Biochemist: The target is an autophagy-related protein 16 domain-containing protein from Aphanomyces astaci, and the binder is an 87-residue minibinder.

Target: MVEVVDQIRDAASCLQNLLATFKRLEESNALRVTCNGSTTSGLKARVQELEAQVDERAHETARLRGQVHDLEGQIRHVVEQKDIEIAKLHARLEALDEQLKQAESDREVSDEWMYVRRTLYEDVYICA

Starting binder: MIEEILRMAKEYIEMNETLLRMAKRYLEMIEANAESNGGSGGSEEAAEEIRELSNEIRRTARKLERKLAKLMRAAEEFEEEEEEEEE

A model of the two together, with the target as the first chain:
């Protein structure tokens, strides 16, 4: 996840540099209206360089699209696995709650038995 | 939350592809204008079209920066939450 975002950030930085260079190229082309022809070959070389950089960025962007698509599949799988784990934990919590209710019921039966036993001994003690 | 981060990444990638297509068109227009004039400069109409495209590219790049900033913040918050949950 974070690696894909870092790659997108790097691509954005490269695009910003390209756009700044495009602006300077536009200004240079406007200056050529008033200048000699010796700047034409330099302008063509700069345009060709920028075209190569744009093509390289396009290839990197296509690769990033593939990586995001693959990551979508991985995240969907992880979400499905976590949903299964949550359902299992829910079932375990319900089972433990049932065990607590049964232990509570067992204690109540035991307390009733102790009450009966104590009452029987007290009656003997009194009758005497 | 992860699905929202992926949606933002897809939007960013689509806008990035659009920006690259505009940049390519811009370069073609600059090269064509320089060749057709033989060094005398382009017509006022061609120069205006090139300037308008440059402005559109700049506006799109600013939108792209904003989308990236939002994406990076969301990714950092997600990463921080995972670290806290581990220990």
């Amino acid at each position: 996840m974070v690696e894909v975002v870092d790659q997108i950030r790097d691509a954005a930085s490269c695009l910003q540099n390209l756009l700044a260079t495009f602006k300077r190229l536009e200004e240079s082309n406007a200056l050529r209206v008033t200048c000699n022809g010796s700047t034409t070959s330099g302008l063509k070389a700069r345009v060709q360089e920028l075209e190569a950089q744009v093509d390289e960025r396009a290839h990197e962007t296509a690769r990033l699209r593939g990586q995001v698509h693959d990551l979508e599949g991985q995240i969907r799988h992880v979400v499905e696995q976590k949903d299964i784990e949550i359902a299992k934990l829910h079932a375990r919590l319900e089972a433990l709650d049932e065990q607590l209710k049964q232990a509570e019921s067992d204690r109540e039966v035991s307390d009733e038995w102790m009450y009966v036993r104590r009452t029987l001994y007290e009656d003997v003690y009194i009758c005497a | 939350m992860i699905e929202e981060i992926l949606r933002m990444a897809k939007e960013y990638i689509e806008m990035n592809e659009t920006l690259l297509r505009m940049a390519k068109r811009y370069l073609e227009m600059i090269e064509a204008n320089a060749e057709s004039n033989g060094g005398s400069g382009g017509s006022e109409e061609a120069a205006e079209e090139i300037r308008e495209l440059s402005n559109e590219i700049r506006r799109t790049a600013r939108k792209l920066e904003r989308k990236l900033a939002k994406l990076m913040r969301a990714a950092e918050e997600f990463e921080e939450e995972e670290e806290e949950e581990e220990e």

What is the site like?

Structural biologist: It is a long helical surface where hydrophobic side chains are flanked by charged ones. The binder lays two helices along it. All structures and outcomes here are predictions, with no measured affinities behind them. Each step mutates the parent sequence, the best binder so far.

Biochemist: What happens with Glu14Tyr and Ile30Leu?

Structural biologist: Predicted binding is much weaker. In the parent, Glu14 grazes target Arg65 and Ile30 rests against target Leu25 and Asn29. The variant cannot be placed reliably, so neither mutation can be singled out.

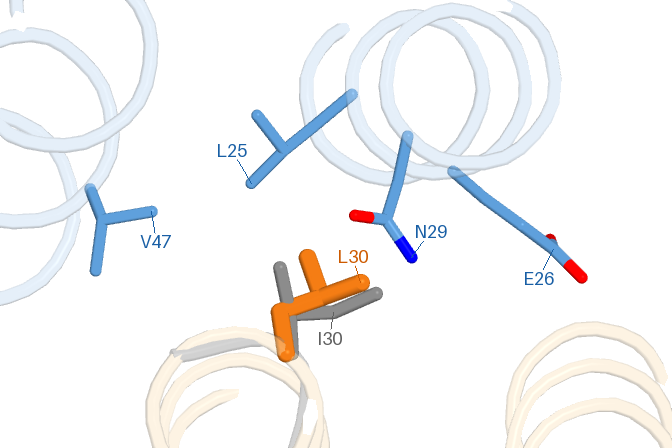
Ile30Leu overlaid on the parent pose near target Leu25 and Asn29, with the old side chain gray, the new orange and target residues blue. Dashes in these pictures mark polar contacts in a single prediction; the text follows the consensus of the predictions, so the two can differ.

Biochemist: And Ile2Val with Leu71His?

Structural biologist: Predicted affinity is lower, and the pose becomes uncertain. Ile2 lies against target Ile75, while binder Leu71 brushes target Ile8. Polar histidine may suit that hydrophobic neighbor poorly.

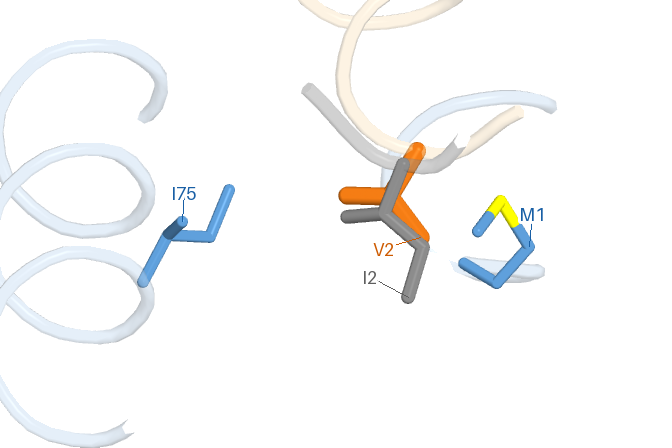
Ile2Val beside target Met1 and Ile75.

Biochemist: What about Ile13Leu and Ala34Leu?

Structural biologist: The modelled interface improves greatly, and this becomes the parent sequence. The pose shifts. Leu13 keeps target Leu64 and Arg65, gives up Val68 and gains Ile8 and Thr61. Where Ala34 hardly reached target Leu43, Leu34 nestles against it and target Arg32, Thr40 and Lys44. Binder Asn33 also gains a hydrogen bond to target Arg32. Both leucines plausibly fill space better, though their contributions cannot be separated.

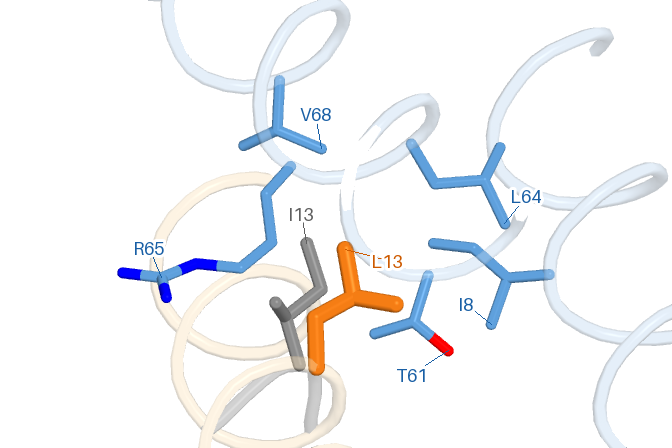
Ile13Leu among target Ile8, Thr61, Leu64, Arg65 and Val68.

Biochemist: How do Glu17Val and Arg51Glu fare?

Structural biologist: Predicted binding is far weaker, with no dependable pose. Valine cannot make Glu17's salt bridge to target Arg65, and the charge reversal at binder position 51 puts an acid near target Glu26. Either could contribute.

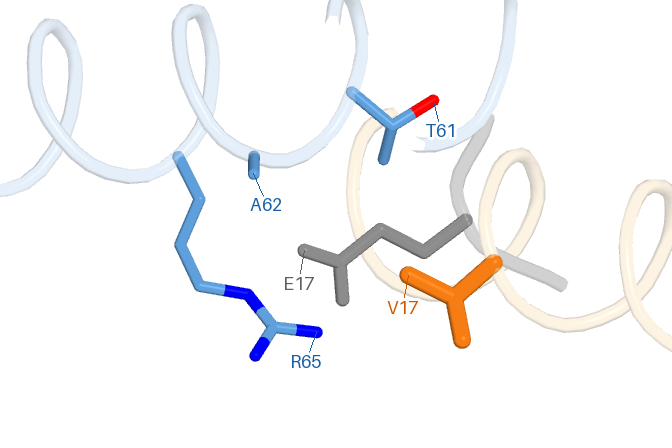
Glu17Val near target Thr61, Ala62 and Arg65.

Biochemist: Leu13Asn with Glu14Phe?

Structural biologist: The modelled interface deteriorates sharply, leaving the binder's placement unclear. Asparagine brings a polar amide where leucine meets target Ile8 and Leu64. Phenylalanine removes the salt bridge that Glu14 makes to target Arg65 in this parent.

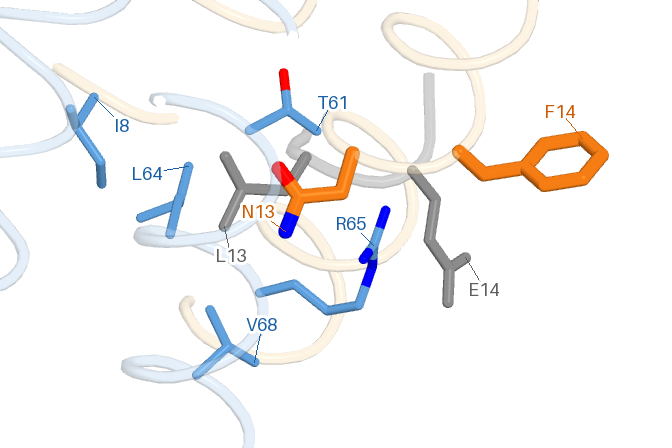
Leu13Asn and Glu14Phe near target Ile8, Leu64 and Arg65.

Biochemist: What do Leu13Thr and Gly39Asn do?

Structural biologist: Predicted affinity is much lower, and no trustworthy pose emerges. Gly39 sits in the binder's loop without lasting target contact, so I suspect the shorter, more polar threonine at the packed position 13.

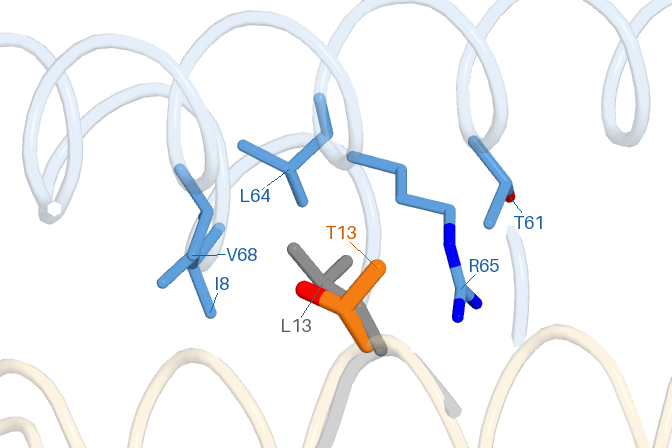
Leu13Thr among target Ile8, Thr61, Leu64 and Arg65.

Biochemist: And Glu31Asp with Asn33Arg?

Structural biologist: Predicted binding is essentially unchanged, so the parent stays. Asp31 is still an acid near target Glu51. Arg33 gives up the hydrogen bond to target Arg32, which therefore seems dispensable.

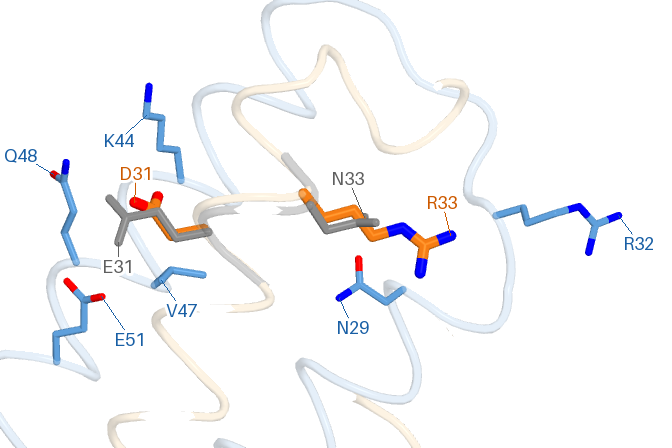
Glu31Asp and Asn33Arg near target Arg32 and Glu51.

Biochemist: What follows from Glu17Ile and Tyr26Arg?

Structural biologist: The modelled interface deteriorates badly, and the pose is unresolved. Isoleucine cannot pair with target Arg65, and a charged side chain replaces the binder's aromatic ring against target Phe22. Losing that ring contact may matter.

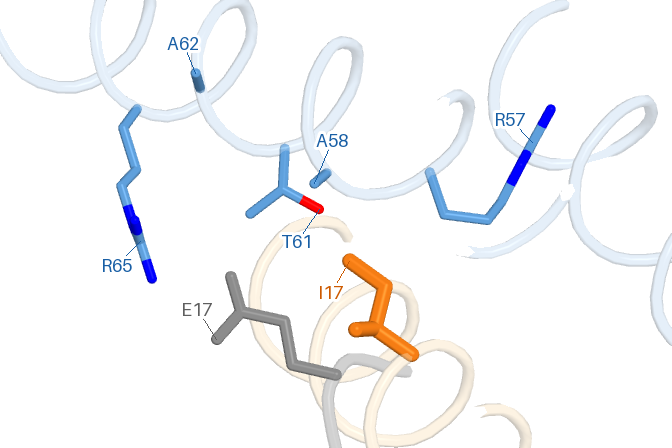
Glu17Ile near target Ala58, Thr61 and Arg65.

Biochemist: How about Leu13Ala and Arg58Lys?

Structural biologist: Predicted binding is much weaker, without a reliable placement. Alanine probably leaves a gap beside target Ile8 and Leu64. Lysine keeps the charge of binder Arg58, but may not reproduce its salt bridge to target Glu26.

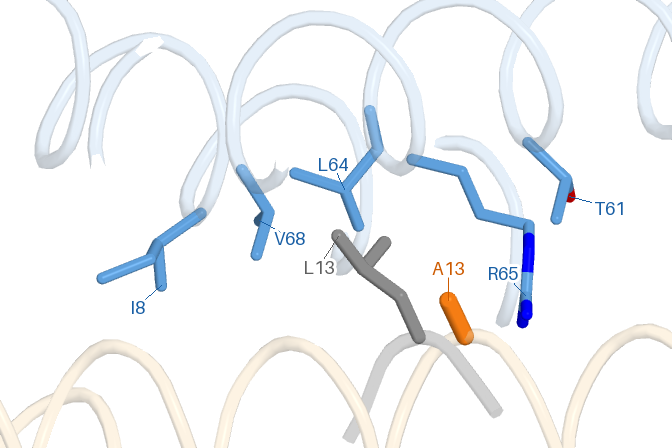
Leu13Ala among target Ile8, Thr61, Leu64 and Arg65.

Biochemist: Ser40Gly together with Ala61Ser?

Structural biologist: Predicted affinity holds about level. Binder loop position 40 makes no steady contact either way. Ala61 skims target Leu19, whereas Ser61 hydrogen-bonds to target Gln16, and binder Leu34 loses target Thr40. An added hydrogen bond need not bring a net gain, perhaps because water offers the same bonding.

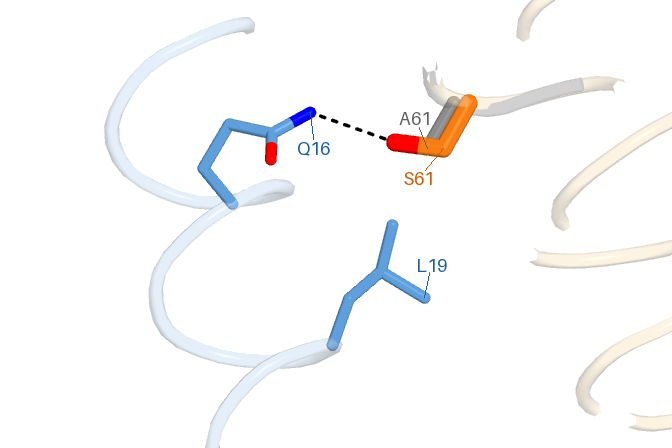
Ala61Ser beside target Gln16 and Leu19.

Biochemist: What about Glu3Asn and Glu17Gly?

Structural biologist: The modelled interface is about as good as before. Binder position 3 only brushes target Ile75 in both versions. Gly17 loses the salt bridge to target Arg65, so that bridge looks nonessential, perhaps because binder Glu14 also pairs with it. The earlier losses with valine and isoleucine may instead reflect their branched shapes or the accompanying mutations.

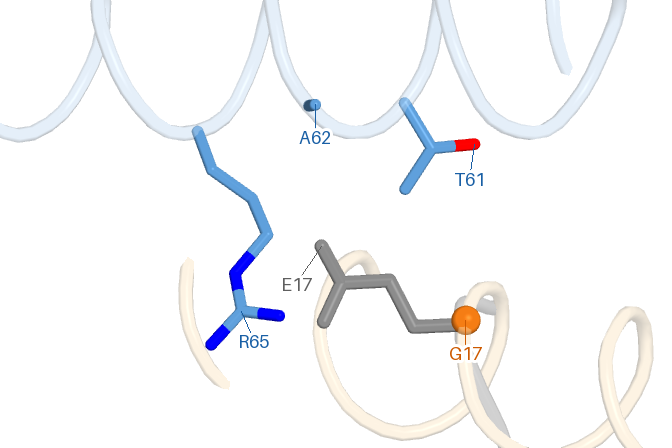
Glu17Gly near target Thr61, Ala62 and Arg65.

Biochemist: And Ile2Phe with Ser40His?

Structural biologist: Predicted binding hardly changes. Phe2 touches target Met1 and Ile75 just as isoleucine does, and His40 finds no lasting partner. Extra bulk at the binder's tip apparently adds little.

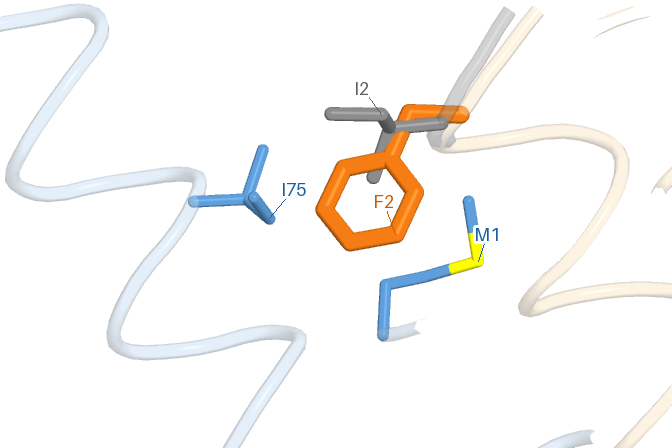
Ile2Phe beside target Met1 and Ile75.

Biochemist: What comes of Ile2Val and Glu3Asp?

Structural biologist: Predicted affinity is about the same. Val2 keeps target Ile75 but lets go of Met1, and Asp3 stays peripheral. This tolerance points toward Leu71His as the earlier problem, although the parent sequence differs.

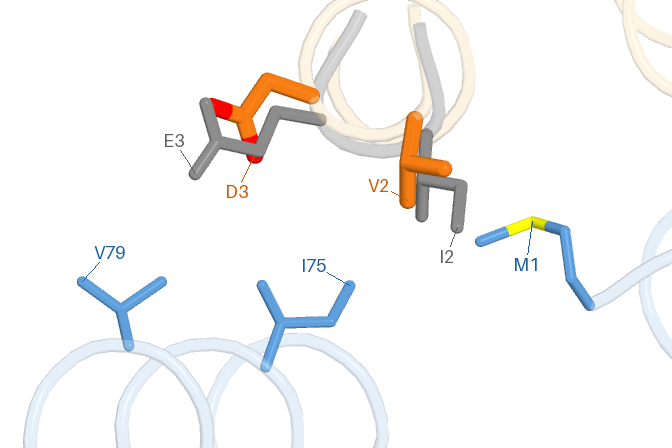
Ile2Val and Glu3Asp near target Met1, Ile75 and Val79.

Biochemist: How do Asn33Thr and Leu64Val compare with the parent?

Structural biologist: Predicted binding is weaker. Thr33 drops the hydrogen bond to target Arg32, but Arg33 did so without penalty. Binder position 64 still just grazes target Leu15, while binder Leu13 loses target Ile8. Both new residues branch next to the backbone, which helices tend to disfavor, but the contacts leave the cause open.

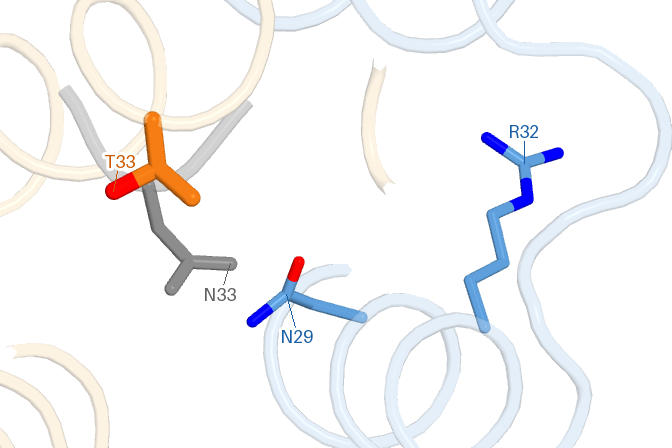
Asn33Thr near target Asn29 and Arg32.

Biochemist: Leu13Ile with Glu17Lys?

Structural biologist: The modelled interface deteriorates greatly, with no credible pose. Isoleucine restores the starting residue, which may fit the shifted arrangement less well. Lysine puts a positive charge where glutamate paired with target Arg65, so repulsion is also plausible.

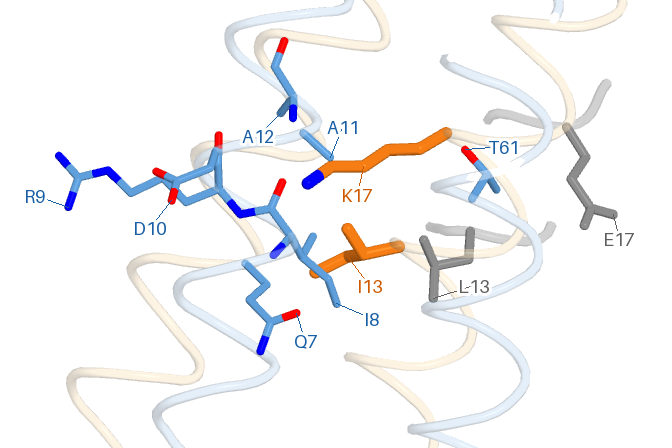
Leu13Ile and Glu17Lys overlaid on the parent pose, with target Ile8, Ala12 and Thr61.

Biochemist: What happens with Lys10Gln and Leu27Glu?

Structural biologist: Predicted affinity is far lower, and the placement is uncertain. In this parent, Lys10 only skirts target Val68 and Glu72, whereas Leu27 sits among target Phe22, Val47, Leu50 and Glu51. An acid in that largely hydrophobic patch, beside another acid, is the likelier cause.

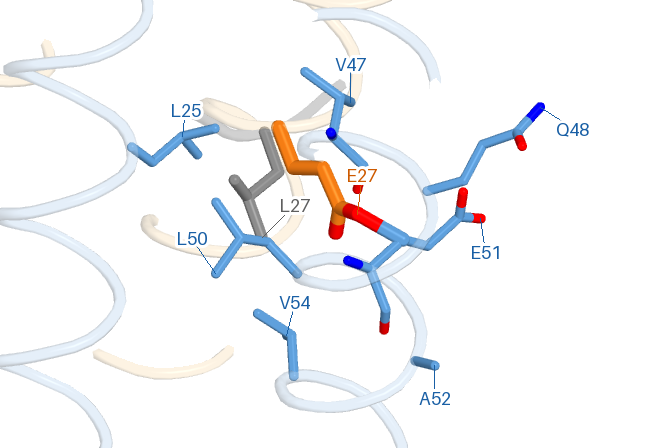
Leu27Glu near target Val47, Leu50 and Glu51.

Biochemist: And Leu13Val with Ser54Asn?

Structural biologist: Predicted binding is much weaker. Val13 retains target Arg65 but loses Ile8, Thr61 and Leu64, suggesting that it lacks leucine's reach. Asn54 still touches target Glu26, but without serine's hydrogen bond.

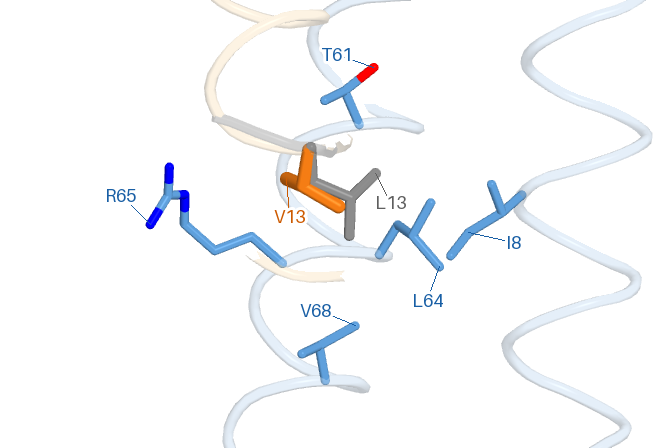
Leu13Val among target Ile8, Thr61, Leu64 and Arg65.

Biochemist: What about Glu65Gln and Glu79Gln?

Structural biologist: The modelled interface neither improves nor deteriorates appreciably. Binder position 65 stays in light contact with target Gln16, and position 79 eases away from target Val2. Neither acid has a salt bridge to the target to lose.

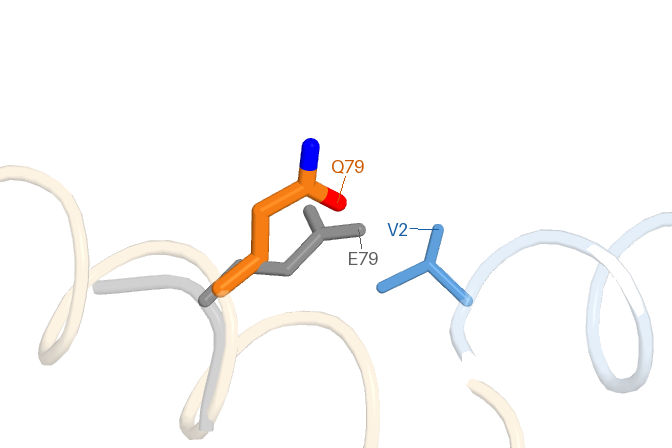
Glu79Gln beside target Val2.

Biochemist: How do Ile2Glu and Asn33Asp fare?

Structural biologist: Predicted binding is stronger, and both mutations are carried forward. Glu2 keeps target Met1 but releases Ile75. Asp33 turns the hydrogen bond with target Arg32 into a salt bridge. Binder Ile30 trades target Leu25 for Asn29, and binder Ile57 gains target Phe22. The new charge pair is an appealing explanation, though neither mutation appears alone.

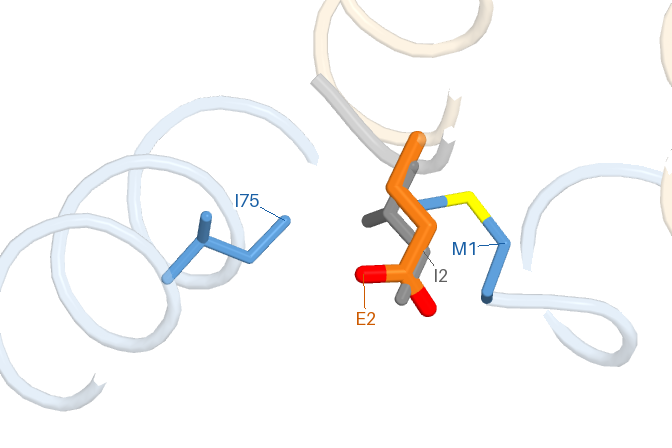
Ile2Glu beside target Met1 and Ile75.

Biochemist: Which design is best overall?

Structural biologist: That one, carrying Ile2Glu, Ile13Leu, Asn33Asp and Ala34Leu. Its predicted binding is far stronger than the starting design's, and its interface is confidently modelled.

Final binder: MEEEILRMAKEYLEMNETLLRMAKRYLEMIEADLESNGGSGGSEEAAEEIRELSNEIRRTARKLERKLAKLMRAAEEFEEEEEEEEE

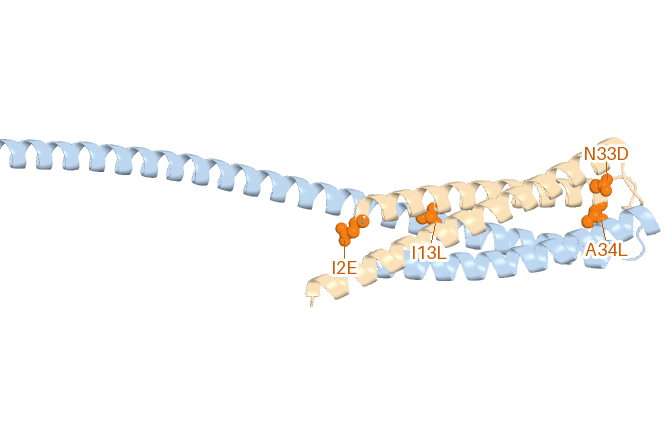
The final complex, with the target pale blue, the binder pale orange and the side chains that differ from the start as orange spheres.

Biochemist: So what does this target want from a binder?

Structural biologist: The predictions favor hydrophobic anchors along the binder's first helix: Leu13 against target Ile8 and Leu64, Tyr26 and Leu27 around target Phe22, and Leu34 against target Leu43. Every replacement of Leu13 comes with much weaker predicted binding, though always alongside another mutation.

Around those anchors, the favored design matches the target's polar groups. Asp33 pairs with target Arg32, Glu14 and the replaceable Glu17 with target Arg65, and Ser54 and Arg58 with target Glu26. Binder positions 2, 3, 40, 65 and 79 look permissive.

The models argue against shorter, polar or differently branched residues at binder position 13, charges in place of Tyr26 or Leu27, and probably like charges facing target Arg65 or Glu26.